# Interface changes in a minibinder against a SufE family protein

The starting design was a 72-residue minibinder whose two helices lay against a SufE family protein from Chloroflexota.

Target sequence: MSDAQAPLPAPLQAIIDDFRDMSREEKLETLLEFSEQLPALPAPLRASAPLERVDECATPVDIAFELRDRQIFFHFDIPPESPTVRGFAEILRQGLNGLEPKEIVRLPNDIYYRMGLQSALSPQRLNGVHFMVVHLKLVAARGLAQLGQ

Starting binder: ERYRIEIIEELLEFIEVAIRAIEEYRAAAPSSDPRERARNIARQARLRELIAKLEVLLAENFEKLEEFLRRQ

Helix 1 supplied most of the interface. Its N-terminal part met the target loops around T59 and E81, its middle covered target L28, P83 and T84, and its far end reached target E25 and E29. Helix 2 rested against target L32, E36, P80 and E81.

All structures and outcomes described here were computed rather than measured. Each variant was made from, and compared with, the best design up to that point, called the reference. Changes always refer to binder residues.

## F14->Y/F62->Q

F14, in helix 1, sat against target L28, L32, P83 and T84, while F62, in helix 2, had no stable contact with the target. With F14->Y/F62->Q introduced, predicted affinity rose sharply, and this variant became the reference.

Y14 kept the ring's packing and added a hydrogen bond to target T84, while Q62 remained unengaged. Tyrosine plausibly suited a hydrophobic patch with a polar threonine at its edge, although neither change was tested alone.

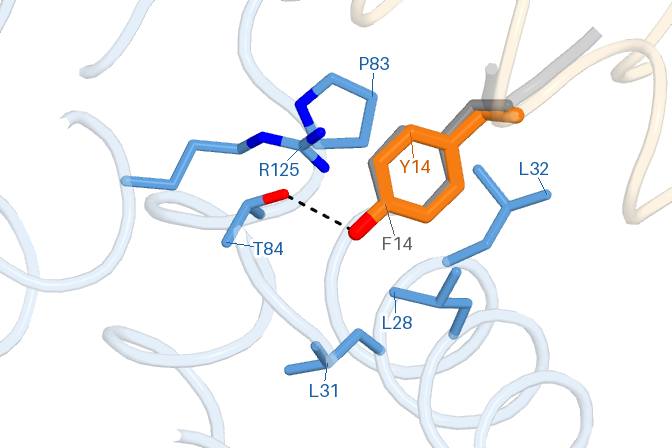
F14->Y near target L28, L32, P83 and T84, with the old side chain gray, the new one orange and target residues blue. Only one of the repeated predictions is pictured each time, with dashes for its possible hydrogen bonds; the discussion ignores those that don't recur across predictions.

## I7->K/A21->R

In helix 1, I7 lay against target T59 and E81, and A21 only grazed target E29. Introducing I7->K/A21->R increased predicted affinity, and both changes were carried forward.

K7 hydrogen-bonded to target T59 and S82 while still touching E81. R21 lay along target E25 and E29 and formed salt bridges with E26 and E29. Elsewhere, binder Y3 and R4 gained polar contacts with target E81, while binder V17 lost target E29 and binder L57 lost target E81. Long, positive side chains probably suited these acidic surroundings, but their separate contributions were unresolved.

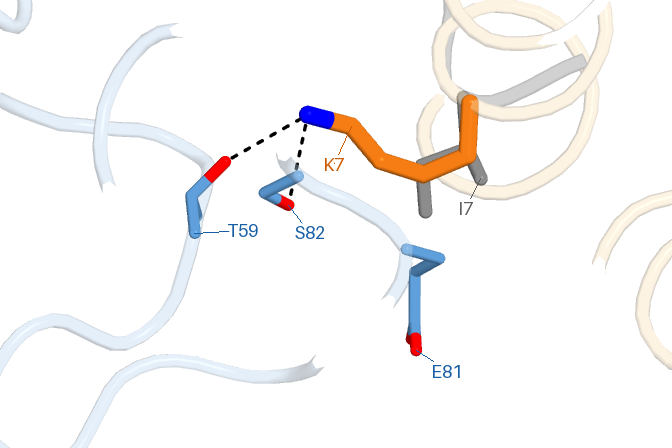
I7->K beside target T59, E81 and S82.

## E6->D/R46->T/N61->Q

E6, in helix 1, rested on target Q124. In helix 2, R46 brushed target E36 and N61 contacted target E81. The binder with these changes was a comparable predicted hit to the reference, which was retained.

D6 only grazed target R125, T46 had no stable partner, and Q61 stayed against target E81. The original contacts at positions 6 and 46 apparently contributed little.

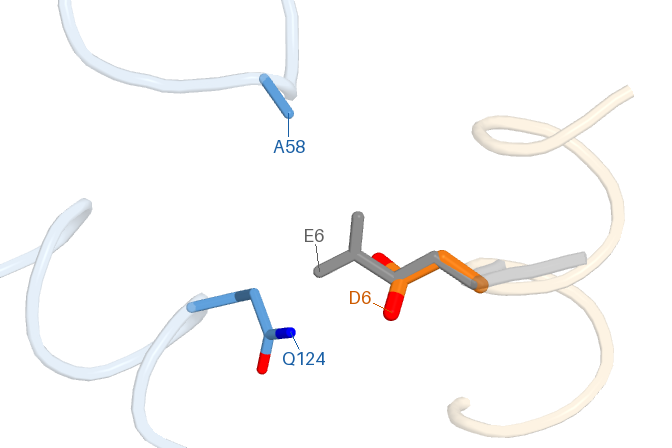
E6->D near target A58 and Q124.

## Y3->H/E13->R/R46->I

In helix 1, Y3 lay against target A58 and P60 and hydrogen-bonded to E81, while E13 formed salt bridges with target R24 and R125 and touched L28. R46 skimmed target E36. This variant was predicted to be a far weaker binder than the reference and was dropped.

It could not be placed reliably on the target, so its contacts were unknown. Putting a positive charge beside target arginines was a likely cause, though losing the Y3 contacts may also have mattered.

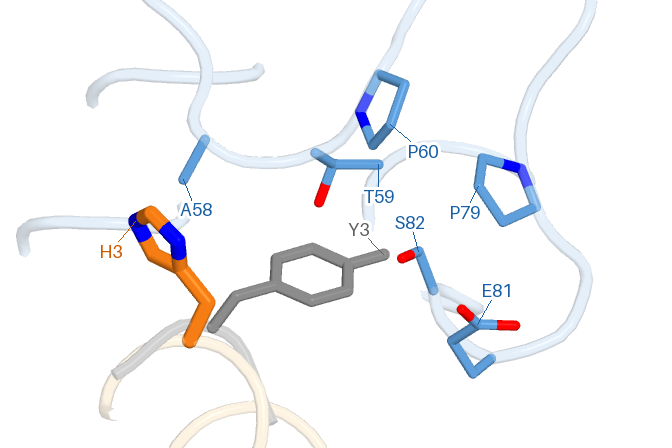
Y3->H overlaid on the reference pose, near target A58, P60 and E81.

## D33->G/R46->T

D33, in the loop between the binder's helices, had no lasting target contact, and R46 barely reached target E36. With D33->G/R46->T introduced, modelled affinity held steady, and the reference stood.

Neither new residue engaged the target, again suggesting that the arginine at position 46 was dispensable.

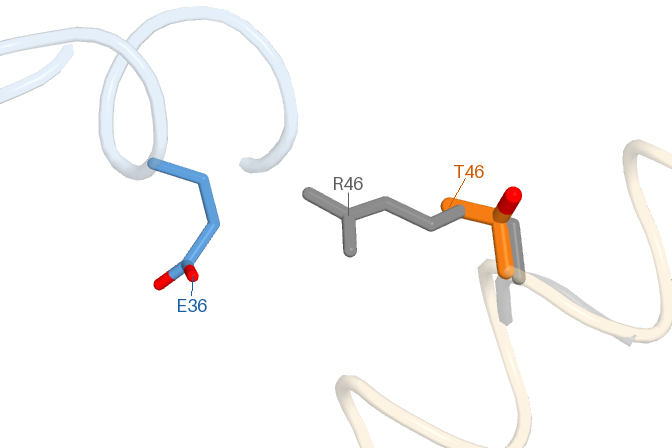
R46->T beside target E36.

## L50->I/N61->Q

L50, in helix 2, sat against target L32 and E36, and N61 against target E81. Introducing L50->I/N61->Q left predicted affinity essentially unchanged, and the variant was not adopted.

Both new residues kept the same partners. Isoleucine offers the same hydrophobic bulk as leucine and glutamine retains asparagine's amide, which probably explained the tolerance.

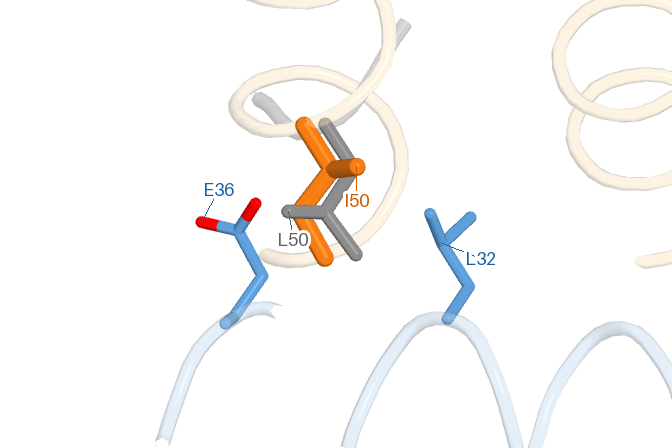
L50->I against target L32 and E36.

## R43->K/N61->Q/L69->R

Of these helix 2 residues, R43 and L69 had no stable target contact, while N61 touched target E81. The binder with these changes was a stronger predicted hit than the reference and replaced it.

K43 formed a salt bridge with target E33, Q61 remained on target E81, and R69 found no partner. Because N61->Q had appeared in neutral variants, the new bridge was the most plausible explanation, although an indirect effect of L69->R could not be excluded.

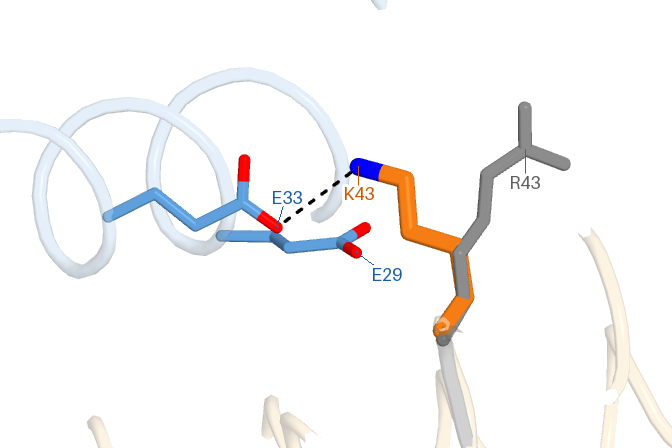
R43->K near target E29 and E33.

## E10->L/Y14->D/E24->K

In helix 1, E10 hydrogen-bonded to the backbone and side chain of target T84 and lay against P83 and R125. Y14 also bonded to target T84 while covering L28, L32 and P83. E24 sat near the like-charged target E25. This variant was a far weaker binder than the reference in the predictions and was discarded.

No dependable pose emerged. Leucine cannot make glutamate's side-chain hydrogen bonds, and aspartate would put a charge on a hydrophobic patch. Either could have outweighed any benefit from removing the repulsion at position 24.

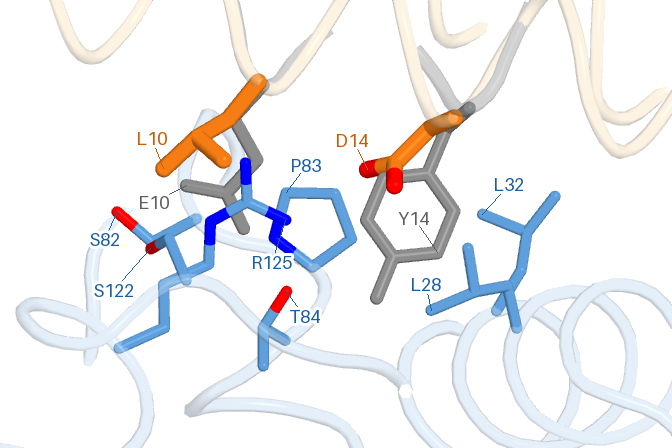
Y14->D and E10->L overlaid on the reference pose, near target L28, L32, P83, T84 and R125.

## R4->Y/E6->D

Near the binder's N terminus, R4 formed a salt bridge with target E81 and E6 grazed target Q124. With R4->Y/E6->D introduced, computed affinity stayed about level, so the reference was kept.

Y4 had no steady partner, D6 hydrogen-bonded to target Q124, and binder Y3 lost contact with target A58. Either the gain offset the losses or these peripheral contacts mattered little.

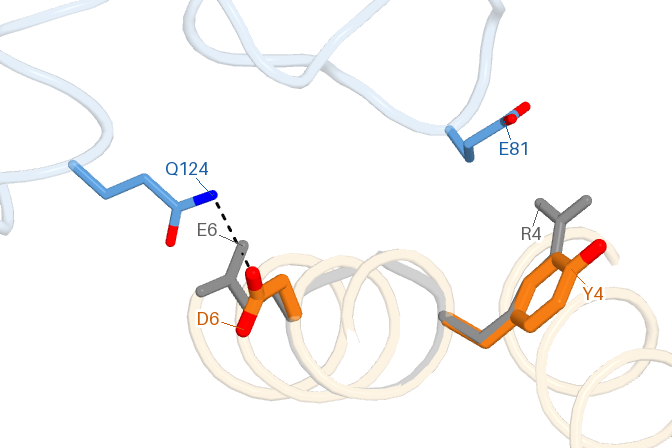
E6->D and R4->Y with target E81 and Q124.

## L50->I/E66->A

L50 contacted target L32 and E36, while E66, late in helix 2, had no stable target contact. Introducing L50->I/E66->A left expected affinity about the same, and neither change was kept.

I50 preserved the packing and A66 remained unengaged, suggesting that the interface did not need this glutamate.

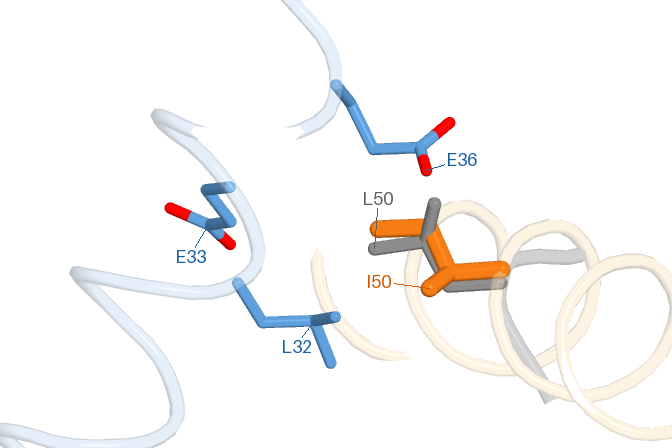
L50->I near target L32, E33 and E36.

## E6->D/L50->I

E6 lightly touched target Q124, and L50 rested on target L32 and E36. The binder with E6->D/L50->I was predicted to be a comparable hit and did not displace the reference.

Both positions kept their contacts, and binder E10 additionally touched target S82. These conservative changes seemed to present much the same surface.

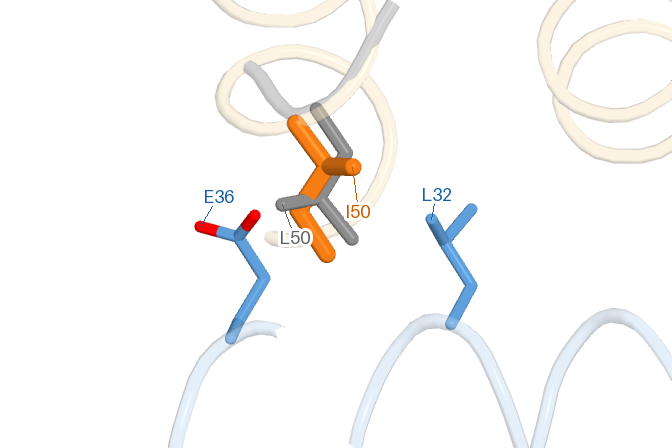
L50->I beside target L32 and E36.

## L50->I/E63->A

L50 lay on target L32 and E36, whereas E63, further along helix 2, had no regular target partner. In predicted binding, this variant was much like the reference, which stayed in place.

I50 retained the leucine's partners, A63 made no stable contact, and binder E10 again reached target S82. The charge at position 63 appeared unimportant.

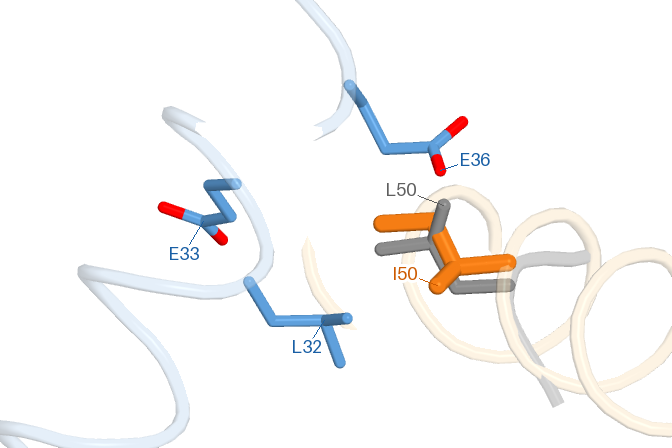
L50->I with target L32, E33 and E36.

## N40->H/L50->I

N40, early in helix 2, had no persistent target contact, and L50 met target L32 and E36. With N40->H/L50->I introduced, predicted affinity held steady, and the variant was set aside.

H40 remained unengaged and I50 packed as before. Binder E10 touched target S82, and binder R46 gained a salt bridge with target E36. The contacts did not explain why that bridge brought no benefit.

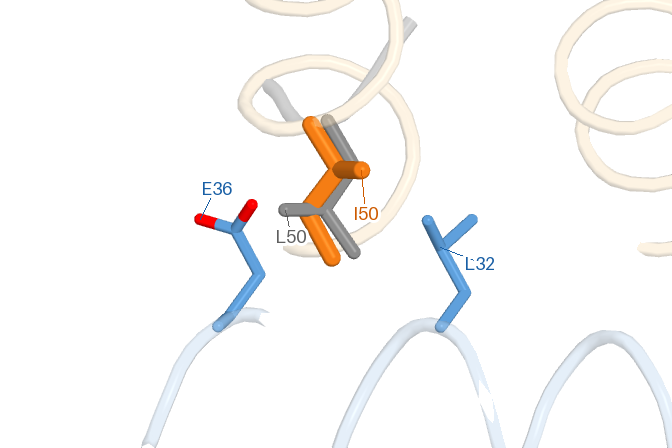
L50->I facing target L32 and E36.

## R4->K/L57->N

R4 paired with target E81, and L57, in helix 2, leaned on target P80. Introducing R4->K/L57->N left modelled affinity roughly unchanged, and the reference was retained.

K4 lost the salt bridge, while N57 hydrogen-bonded to the backbone of target P80 and touched E81. Binder Y3 lost its hydrogen bond to target E81 but reached T59, and binder E10 contacted target S82. Gains and losses along these loops may have balanced.

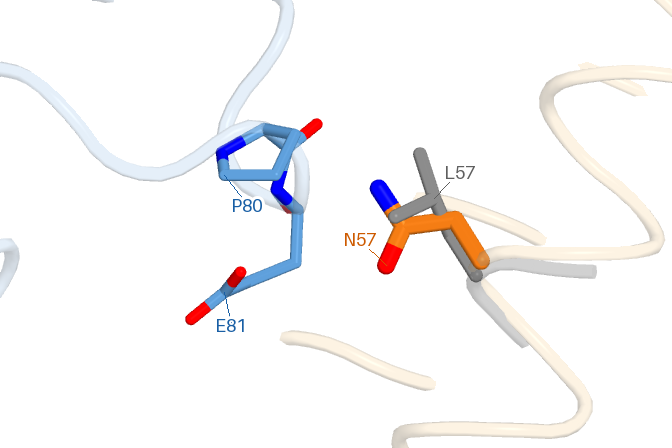
L57->N beside target P80 and E81.

## R20->Y/K53->R

R20, in helix 1, lay along target E25 in a salt bridge, and K53, in helix 2, bridged to target E36. The binder with R20->Y/K53->R was a comparable hit by prediction and was not carried forward.

Y20 kept the packing without the charge pairing, and R53 maintained its bridge. Binder R46 replaced K43 as the partner of target E33, binder E10 touched target S82, and binder E24 no longer sat close to target E25. Reduced repulsion may have compensated for the lost bridge.

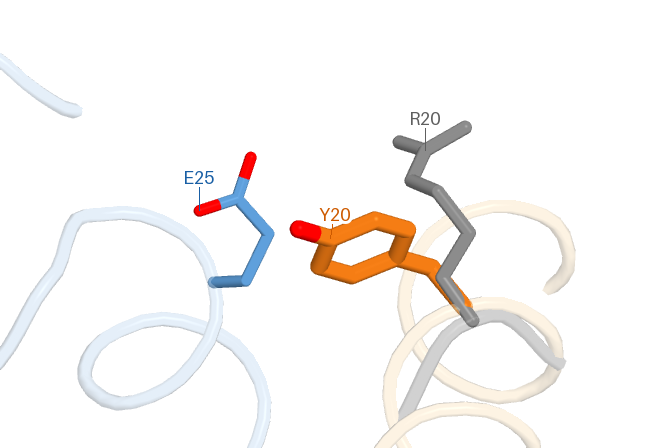
R20->Y next to target E25.

## E13->R/R21->Y

E13 formed salt bridges with target R24 and R125. R21 bridged to target E26 and E29 and also lay against E25. This variant was predicted to bind far more weakly than the reference and was rejected.

Its placement was too uncertain to assign contacts. Both changes removed complementary charges, and E13->R probably added repulsion. Both variants containing that reversal fared badly, which implicated it without isolating it.

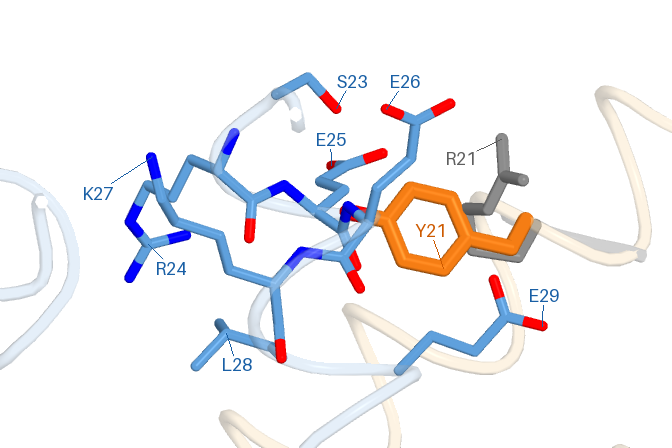
R21->Y overlaid on the reference pose, near target E25, E26 and E29.

## L11->Y/R46->Q/L47->A

L11, in helix 1, nestled against target E81 and P83. In helix 2, R46 brushed target E36 and L47 rested on target E29. With these changes introduced, predicted affinity fell steeply, and the reference stood.

No reliable bound structure was obtained. Since position 46 had tolerated threonine, the leucine changes were the likelier causes. Tyrosine may have crowded the target loop, and alanine may have left a packing gap.

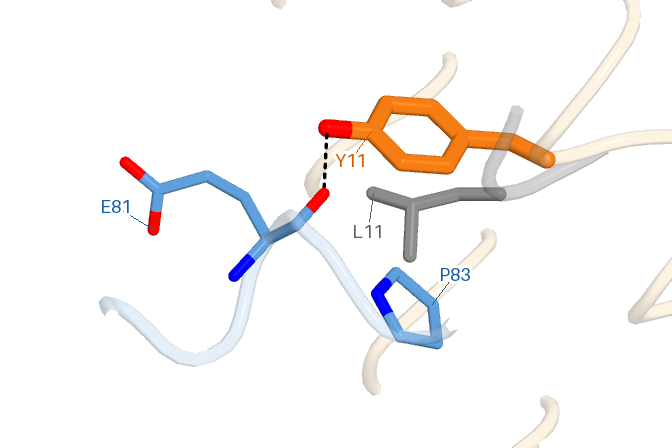
L11->Y overlaid on the reference pose, beside target E81 and P83.

## The final design and what the target wants

The best design carried I7->K/F14->Y/A21->R/R43->K/N61->Q/F62->Q/L69->R and was predicted to bind far better than the start, in a confidently modelled pose.

Final binder: ERYRIEKIEELLEYIEVAIRRIEEYRAAAPSSDPRERARNIAKQARLRELIAKLEVLLAEQQEKLEEFRRRQ

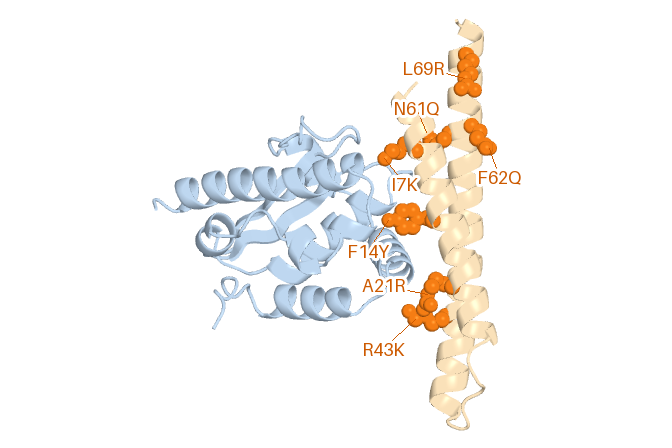
The final complex, with the target pale blue, the binder pale orange and side chains that differ from the start as orange spheres.

The predictions favored an interface centered on helix 1, although the grouped changes left each residue's role an inference. Binder position 14 suited a tyrosine that covered target L28, L32 and P83 and bonded to T84. Glutamates suited position 10, bonding to target T84, and position 13, facing target R24 and R125. Leucines at 11 and 47 supplied packing.

Around this center, the predictions favored long, positive side chains: lysine at 7 by target T59, E81 and S82, arginine at 21 by target E26 and E29, and lysine at 43 by target E33. Binder positions 4, 6, 20, 46, 50, 53 and 57 each accepted a substitution without clear gain.

The predictions argued against combinations that put a positive charge at 13, replaced the polar group at 10 and the ring at 14, or enlarged 11 while shrinking 47.